Designing a nanobody against biotin carboxyl carrier protein

The surface covered by this nanobody is a patch of short strands and connecting loops, with both hydrophobic and charged side chains. It belongs to the biotin carboxyl carrier protein of acetyl-CoA carboxylase from Acetobacteraceae. None of these binders was made or assayed, so all structures and binding effects are predictions.

Target sequence: MKGPAPSGPIDMEQLTALMSCMQQLGVRLLDYTAPDGTHLVLRAPEPSQSGQLALSEGAAAAPLPAPDAAPSSQLLASMHGVFYIAPSPGEDPYVQPGDVVEEGQPIGVLEAMKTLTRLEADYRCRILSILVKDATPVEPGMPLFSVEKLDD

Starting nanobody: QVQLQESGGGLVQAGGSLRLSCAASGGTSSLIMMAWFRQAPGKAREFAAGILLLGRTTDYEDSVKGRFTISRDNAKNTMYLQMNSLKPEDTAVYYCAAAPDGYDGSIDDESDYDYWGKGTQVTVSS

A model of the two together, with the target as the first chain:
């Protein structure tokens, strides 16, 4: 089967129109030959698979996404309750943004059913932000902290 | 070590009122819950009232609910129990108890309290 070849001065608008026409008519193969010998073949993929007429643009790489943010993770609530960030009103929070915490270090407290359960860091990390306010009701899986996991 | 000192007990007629105080001193750890337990003559010690210090959640044993009020003054590190409409059945030694930060705990479970006062006698005459 002949690979796709550009025919004369074809532009992207014409190509898009041809592809739309093929879809509207249910045509799965278009074979076009210009009088100057230029030959274009378009083949539609199965509907459940997107055909990659997106260029396998040879050596030209697509613009790369900017490498900018450090990977972040979240520390999640493990149970229903009310989340507290400090041992009592007016005291310093267990953690603040920028703090490095170790695995097992207390980062907050959950109150449920007249019971207090200590929240601890799952791994060594830096606290990036506190995602919930003090005294906020939480449920399992709700993010409490945005963190940067640290090796060590 | 945290030390707890109760005061305010005494003799009162039925229908009267007393206010118990529990002053905490000597520790470097923050407290996260405090409670009053009471032991009537010939009976096991039982929960009367408690407070979670973080959210100020309170709990009361059913027979005192509506008559007793627990509170805490963080500046004085003192817990209070206001006891109104006292009955002869309220006669007991009242113990102050406290738990430090760093442990899980239930407000009404006496085994979750590390620090205990010596107790103060409350006697309600009929």
């Amino acid at each position: 089967m002949k690979g796709p070849a550009p025919s004369g001065p074809i532009d992207m608008e014409q190509l898009t129109a041809l592809m739309s026409c093929m879809q509207q008519l249910g045509v799965r193969l278009l074979d076009y030959t210009a009088p100057d010998g230029t030959h274009l073949v378009l083949r539609a993929p199965e509907p459940s698979q997107s055909g990659q007429l997106a260029l396998s643009e040879g050596a030209a790489a697509a613009p790369l996404p900017a490498p900018d943010a450090a990977p972040s993770s979240q520390l999640l609530a493990s149970m229903h309750g009310v989340f507290y960030i400090a041992p009592s009103p007016g005291e310093d929070p267990y953690v603040q943004p920028g703090d490095v915490v170790e695995e097992g270090q207390p980062i907050g407290v959950l109150e449920a059913m007249k019971t207090l359960t200590r929240l601890e860091a799952d791994y060594r990390c830096r606290i990036l932000s506190i995602l919930v306010k003090d005294a906020t009701p939480v449920e399992p899986g709700m993010p409490l902290f945005s963190v940067e996991k640290l090796d060590d | 070590q945290v030390q707890l000192q109760e005061s305010g007990g005494g003799l009162v007629q039925a229908g009267g009122s007393l206010r118990l105080s529990c002053a905490a001193s000597g520790g470097t750890s923050s407290l996260i819950m405090m409670a009053w337990f009471r032991q009537a003559p010939g009976k096991a010690r039982e929960f009367a009232a408690g407070i979670l210090l973080l959210g100020r959640t309170t709990d009361y044993e059913d027979s005192v609910k509506g008559r007793f009020t627990i509170s805490r003054d963080n500046a004085k590190n003192t817990m209070y129990l206001q006891m109104n409409s006292l009955k002869p059945e309220d006669t007991a030694v009242y113990y102050c108890a406290a738990a430090p930060d760093g442990y899980d705990g239930s407000i009404d479970d006496e085994s979750d309290y590390d620090y205990w006062g010596k107790g103060t006698q409350v006697t309600v005459s009929s």

Numbering is sequential along each chain and follows no antibody scheme. Each trial was built on the running best and compared with it.

Trial 1. S30D put a negative charge into the binder's CDR1. The starting design could not be placed reliably on the target, so S30 had no known partners. Predicted affinity declined. The variant's placement was also uncertain, leaving no contacts to explain the drop.

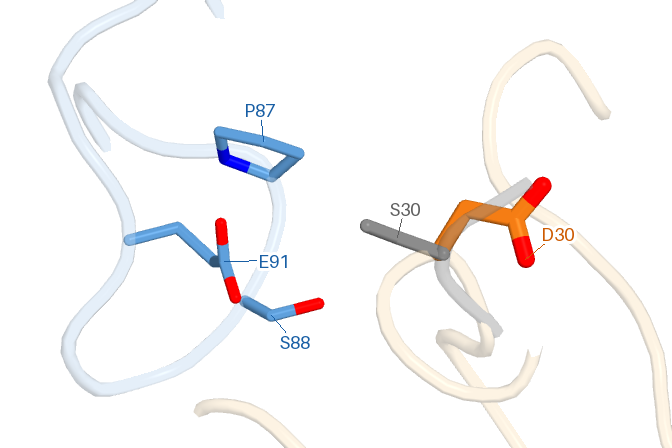
S30D near target P87, S88 and E91, with the old side chain gray, the new one orange and target residues blue. Here and below, any dashes link polar atoms that lie close in one sampled model; the text follows the consensus of the predictions, so the two can differ.

Trial 2. G55K replaced a CDR2 glycine, whose contacts were likewise unknown, with a long, positive side chain. In silico, it lowered affinity. Again there was no dependable pose to interpret.

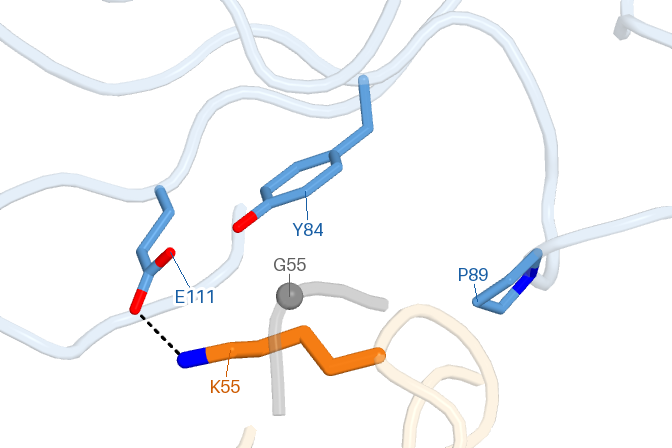
G55K with target Y84, P89 and E111.

Trial 3. G55V and D59S in CDR2 came with G102Q and S106E in CDR3, all at positions without established contacts. One would have expected this variant to bind more weakly than the running best. The pose stayed unresolved, and no single mutation could be blamed.

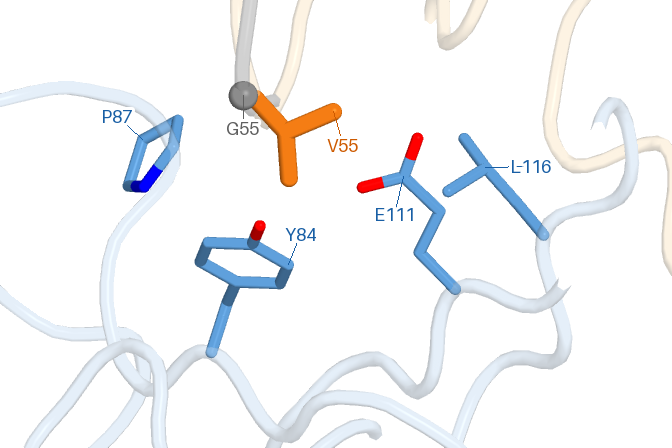
G55V with target Y84, P87, E111 and L116, the old binder laid onto the new pose.

Trial 4. L52G removed a CDR2 leucine side chain whose partners were still undefined. The computed verdict was an impaired binder. Losing hydrophobic surface may have mattered, but no reliable pose supported that idea.

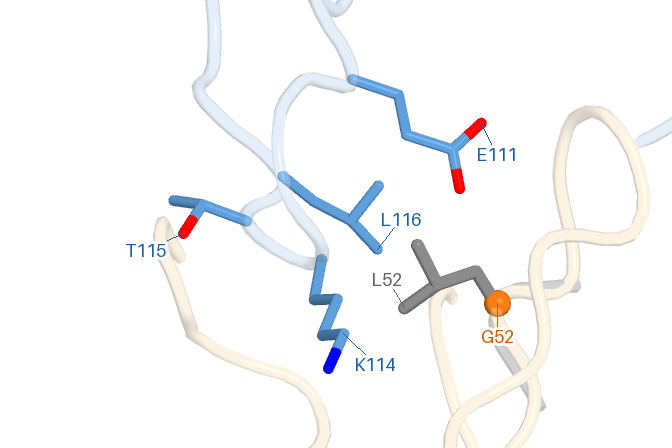
L52G with target E111, K114, T115 and L116.

Trial 5. D59W in CDR2 was combined with D101L, Y103P and G105L in CDR3. None of the old residues had assignable contacts. This binder was predicted to grip the target far better and became the running best. A credible pose appeared, with W59 against target M113 and K114, and L101 against target Y94, V109 and R118. P103 rested on target R118 and L105 on target L116, each also hydrogen-bonding to its partner backbone to backbone. Trading two acids for hydrophobic groups and pairing CDR3 with a target strand plausibly helped, though the credit belonged to all four mutations together.

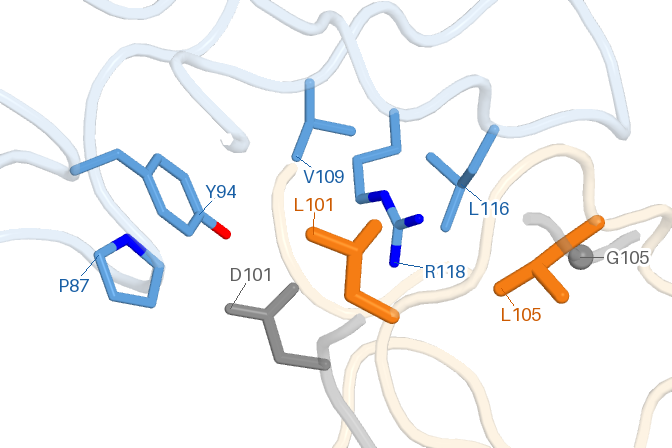
D101L and G105L with target P87, Y94, V109, L116 and R118.

Trial 6. L54I, G102Q, P103A and S106K were tried together. L54 had lain against target Y84, P87 and V109, and P103 had held R118, while G102 grazed R118 and S106 grazed K114 and T115. Modelled affinity fell. I54 additionally reached target S88 and P89, whereas Q102 and K106 remained peripheral. A103 kept the backbone bond but lost the packing. Among other shifts, binder W59 and D108 stopped packing against target K114. Those losses may have outweighed the gains, but the mutations could not be separated.

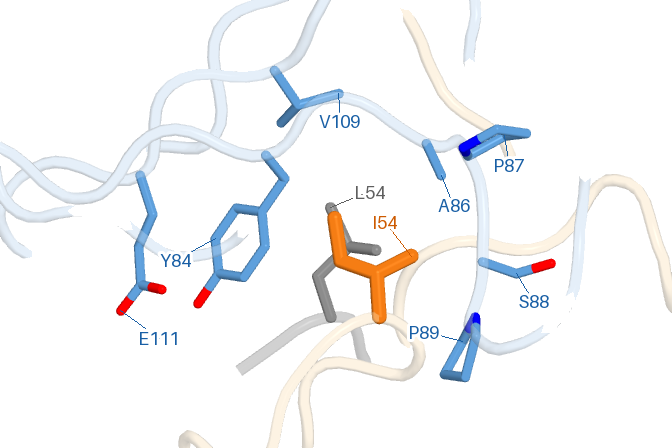
L54I with target Y84, P87, S88, P89 and V109.

Trial 7. L54A shortened the same CDR2 leucine that touched target Y84, P87 and V109. The calculation indicated higher affinity, and the mutation was carried forward. A54 stayed against Y84 and formed a backbone-to-backbone hydrogen bond with P87. Binder I32, M33 and L52 gained contact with target P87, L116 and Y84 respectively, although D108 lost its packing against target K114. The smaller side chain probably let the loop settle closer.

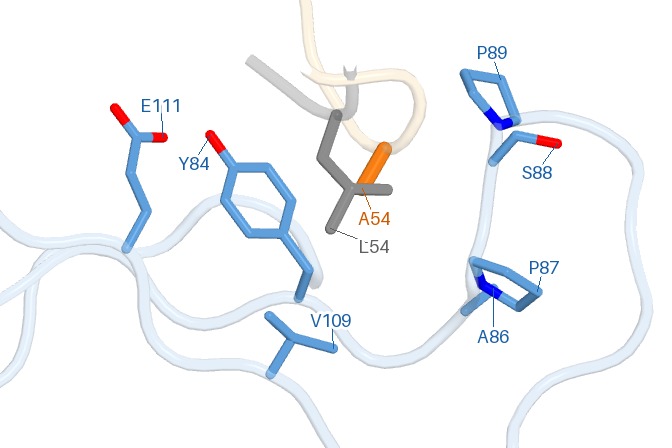
L54A with target Y84, A86, P87 and V109.

Trial 8. L53P changed a CDR2 residue that only brushed target P87, S88 and P89. The variant was expected to bind much more weakly than the running best. P53 brushed the same residues, but binder L52 lost target Y84, W59 lost its packing against E111, and L101 exchanged V109 for P106. Proline restricts the backbone and lacks an amide hydrogen, so it may have distorted the loop that positioned those neighbours.

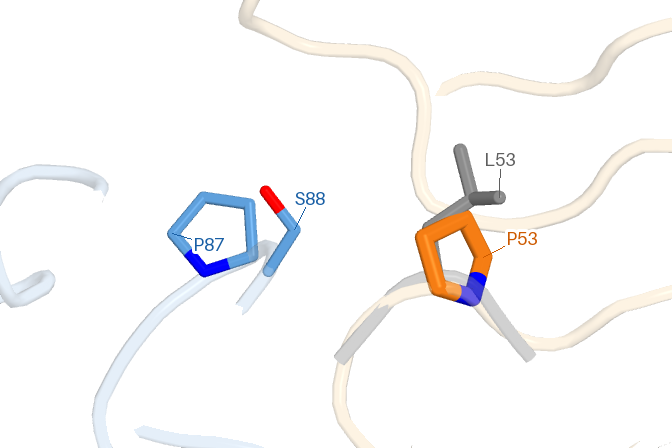
L53P with target P87 and S88.

Trial 9. L53M, T57R and W59K in CDR2 came with D104I in CDR3. L53 had been marginal, but T57 had hydrogen-bonded to target E111 and D104 to target T117. W59 had covered target E111, M113 and K114 while bonding to the M113 backbone. The predicted verdict was a severely impaired binder. The pose became unreliable again. Replacing three hydrogen-bonding residues, including a broad aromatic one, was the likely cause, though their individual shares were unknown.

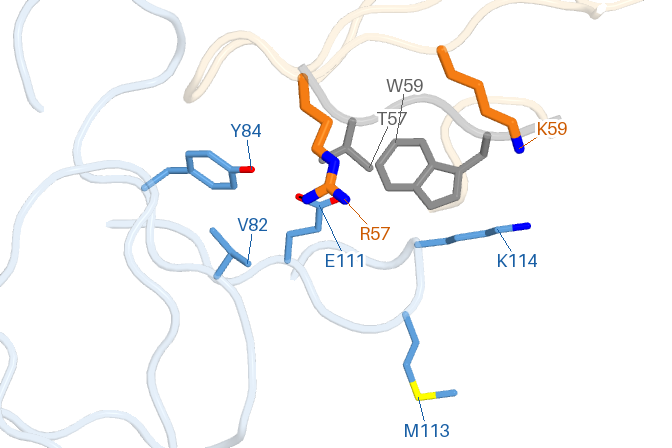
T57R and W59K with target Y84, E111, M113 and K114.

Trial 10. S106N altered a CDR3 serine lying at the edge of target K114 and T115. The modelled grip was about the same, so the running best stood. N106 made a hydrogen bond to T115, which perhaps only replaced one that water could supply.

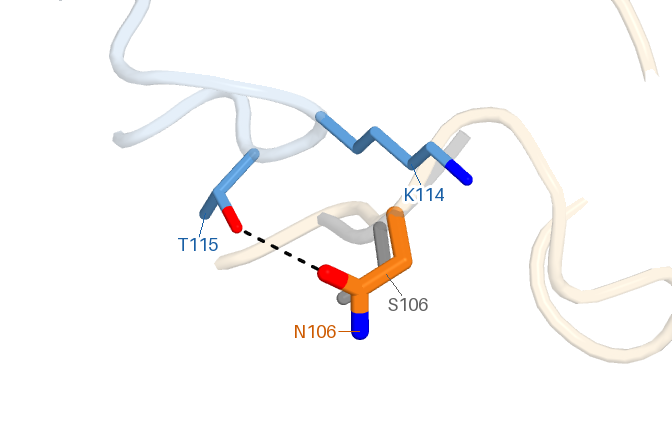
S106N with target K114 and T115.

Trial 11. L105I swapped isomers at a CDR3 position whose contact was now a backbone bond to target L116. Predicted affinity held steady, and leucine stayed. I105 kept that bond and added packing against L116. The main-chain pairing, which either residue could provide, seemed to matter more than side-chain shape.

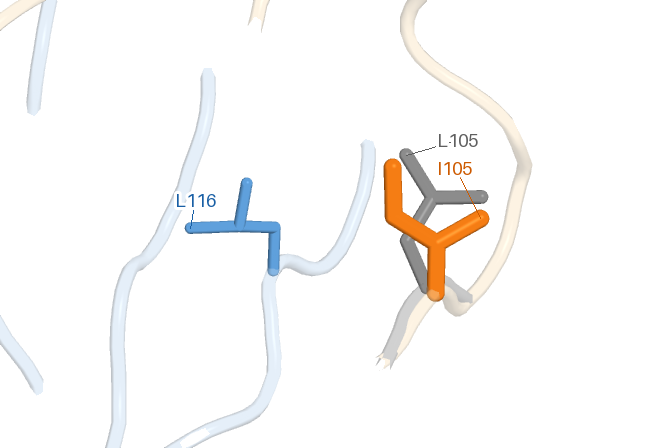
L105I with target L116.

Trial 12. L101D restored the original aspartate where leucine had nestled against target Y94, V109 and R118. In silico, this reduced affinity. D101 touched and hydrogen-bonded to Y94 but lost V109 and R118, forming no salt bridge with the arginine. This isolated reversal suggested that the site preferred a hydrophobic group and that D101L had contributed in trial 5.

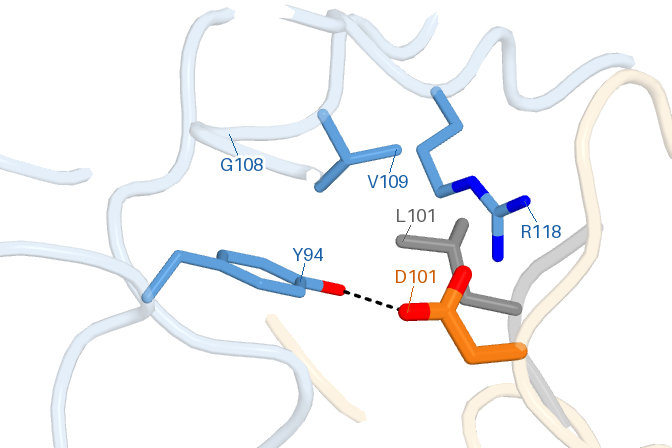
L101D with target Y94, G108, V109 and R118.

Trial 13. P103K replaced the CDR3 proline that lay against target R118 and bonded to its backbone. One would have expected binding as tight as that of the running best, which was retained. K103 lost the packing but preserved the hydrogen bond, so the proline ring appeared dispensable.

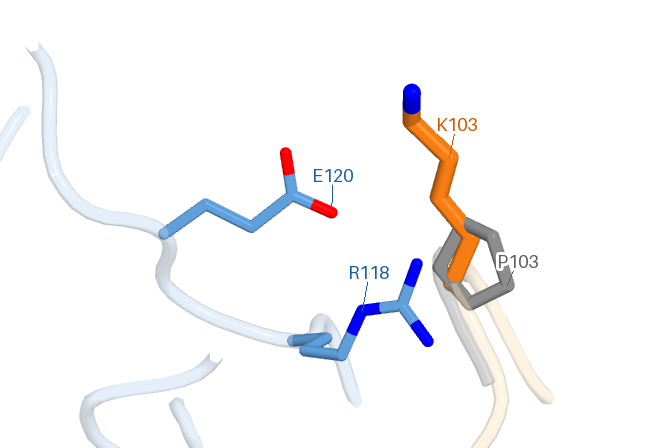
P103K with target R118 and E120.

Trial 14. G55F put an aromatic ring on a CDR2 glycine that had just skimmed target Y84. The computed verdict was a badly impaired binder. F55 reached target Y84, D134 and A135, but binder M33, L52 and W59 lost their packing against target L116, Y84 and E111 respectively. The ring may have wedged the loop away, or the loop needed a backbone shape that glycine adopts most easily.

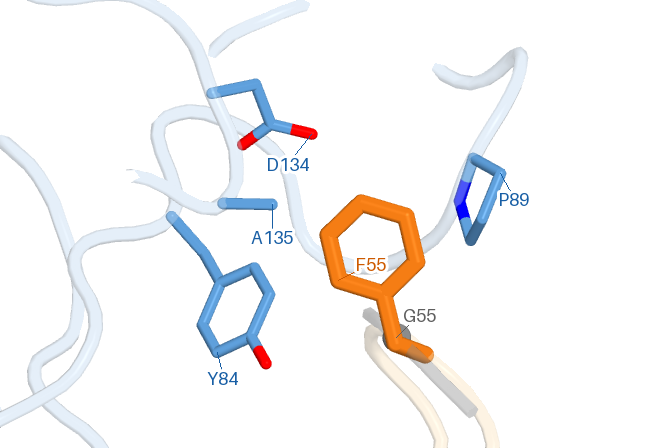
G55F with target Y84, P89, D134 and A135.

Trial 15. P103G removed the ring from the proline paired with target R118. The predicted grip was worse. G103 lost the backbone bond and only grazed L116 and R118. Binder D104 also lost its bond to target T117, and I32 its contact with V109. Since lysine had been tolerated here, glycine's flexibility probably loosened the strand pairing.

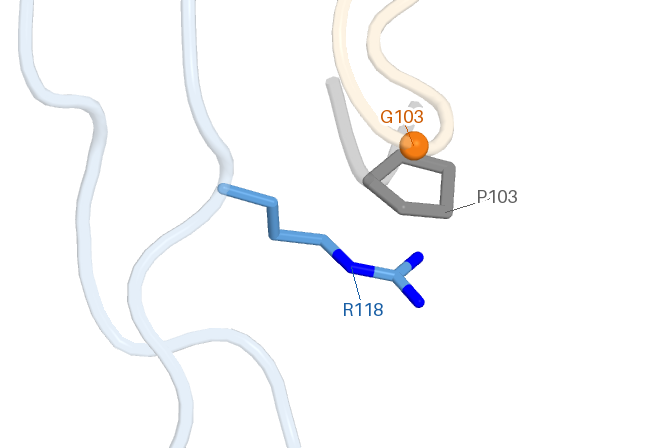
P103G with target R118.

Trial 16. L52F enlarged the CDR2 leucine that sat against target Y84, E111 and L116. Predicted affinity improved greatly, making this the running best. F52 gave up Y84 but spanned E111, K114, T115 and L116. Binder I32, M33 and W59 lost packing against target V109, L116 and E111 respectively. The flat ring probably filled this space well enough to outweigh those losses, consistent with the poorer prediction for glycine here.

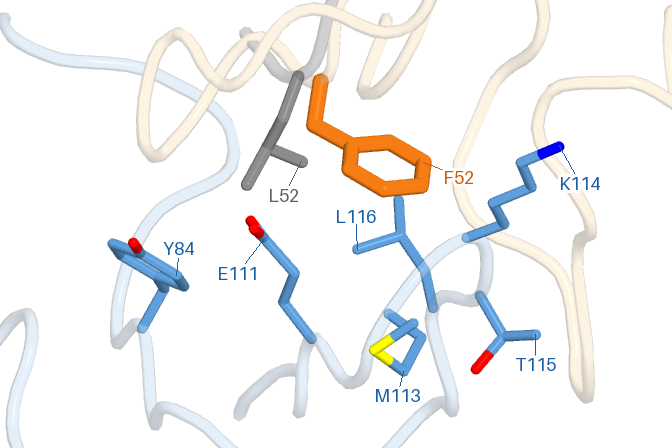
L52F with target Y84, E111, K114, T115 and L116.

Trial 17. G55H introduced a polar ring where glycine had lightly touched target Y84 and E111. The calculation pointed to lower affinity. H55 leaned on Y84, and the contacts alone did not explain the decline. As every substitution tried here had fared worse, limited space or a backbone preference for glycine seemed plausible.

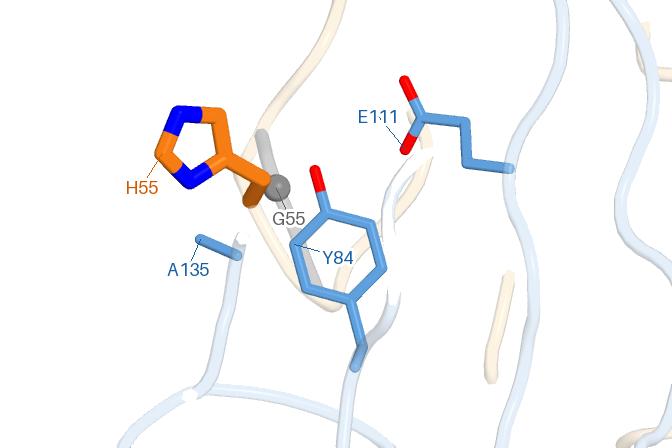
G55H with target Y84, E111 and A135.

The overall best design came from trial 16 and carried L52F, L54A, D59W, D101L, Y103P and G105L. It had a confidently modelled interface and was predicted to bind far better than the start.

Final nanobody: QVQLQESGGGLVQAGGSLRLSCAASGGTSSLIMMAWFRQAPGKAREFAAGIFLAGRTTWYEDSVKGRFTISRDNAKNTMYLQMNSLKPEDTAVYYCAAAPLGPDLSIDDESDYDYWGKGTQVTVSS

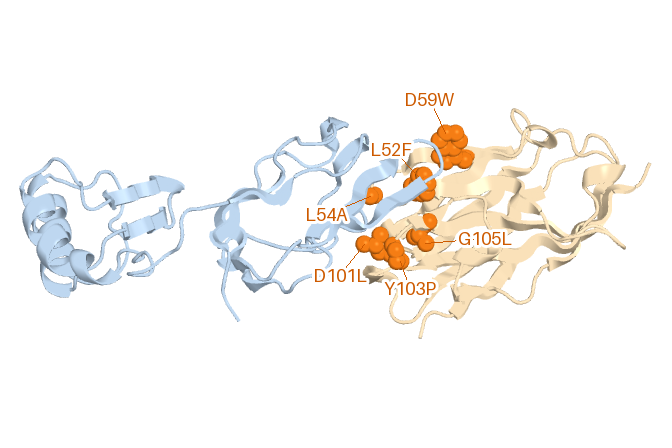
The final complex, with the target pale blue, the binder pale orange and side chains that differ from the start as orange spheres.

For this target, the predictions favored a CDR3 paired with the target's backbone, through binder P103 to R118, L105 to L116 and I107 to K114. Binder 103 tolerated lysine and 105 isoleucine. Position 101 wanted a hydrophobic side chain against target Y94, V109 and R118. Binder D104 added a hydrogen bond to target T117 and D108 a salt bridge to K114, while I32 in CDR1 touched target P87 and L116.

In CDR2, they favored an aromatic at 52 over target E111 and K114 to L116, a small residue at 54 beside target Y84 and P87, and glycine at 55. Binder T57 bonded to target E111 and W59 to the M113 backbone, though neither was varied alone. The choices to avoid were proline at binder 53, rings at 55, aspartate at 101 and glycine at 103.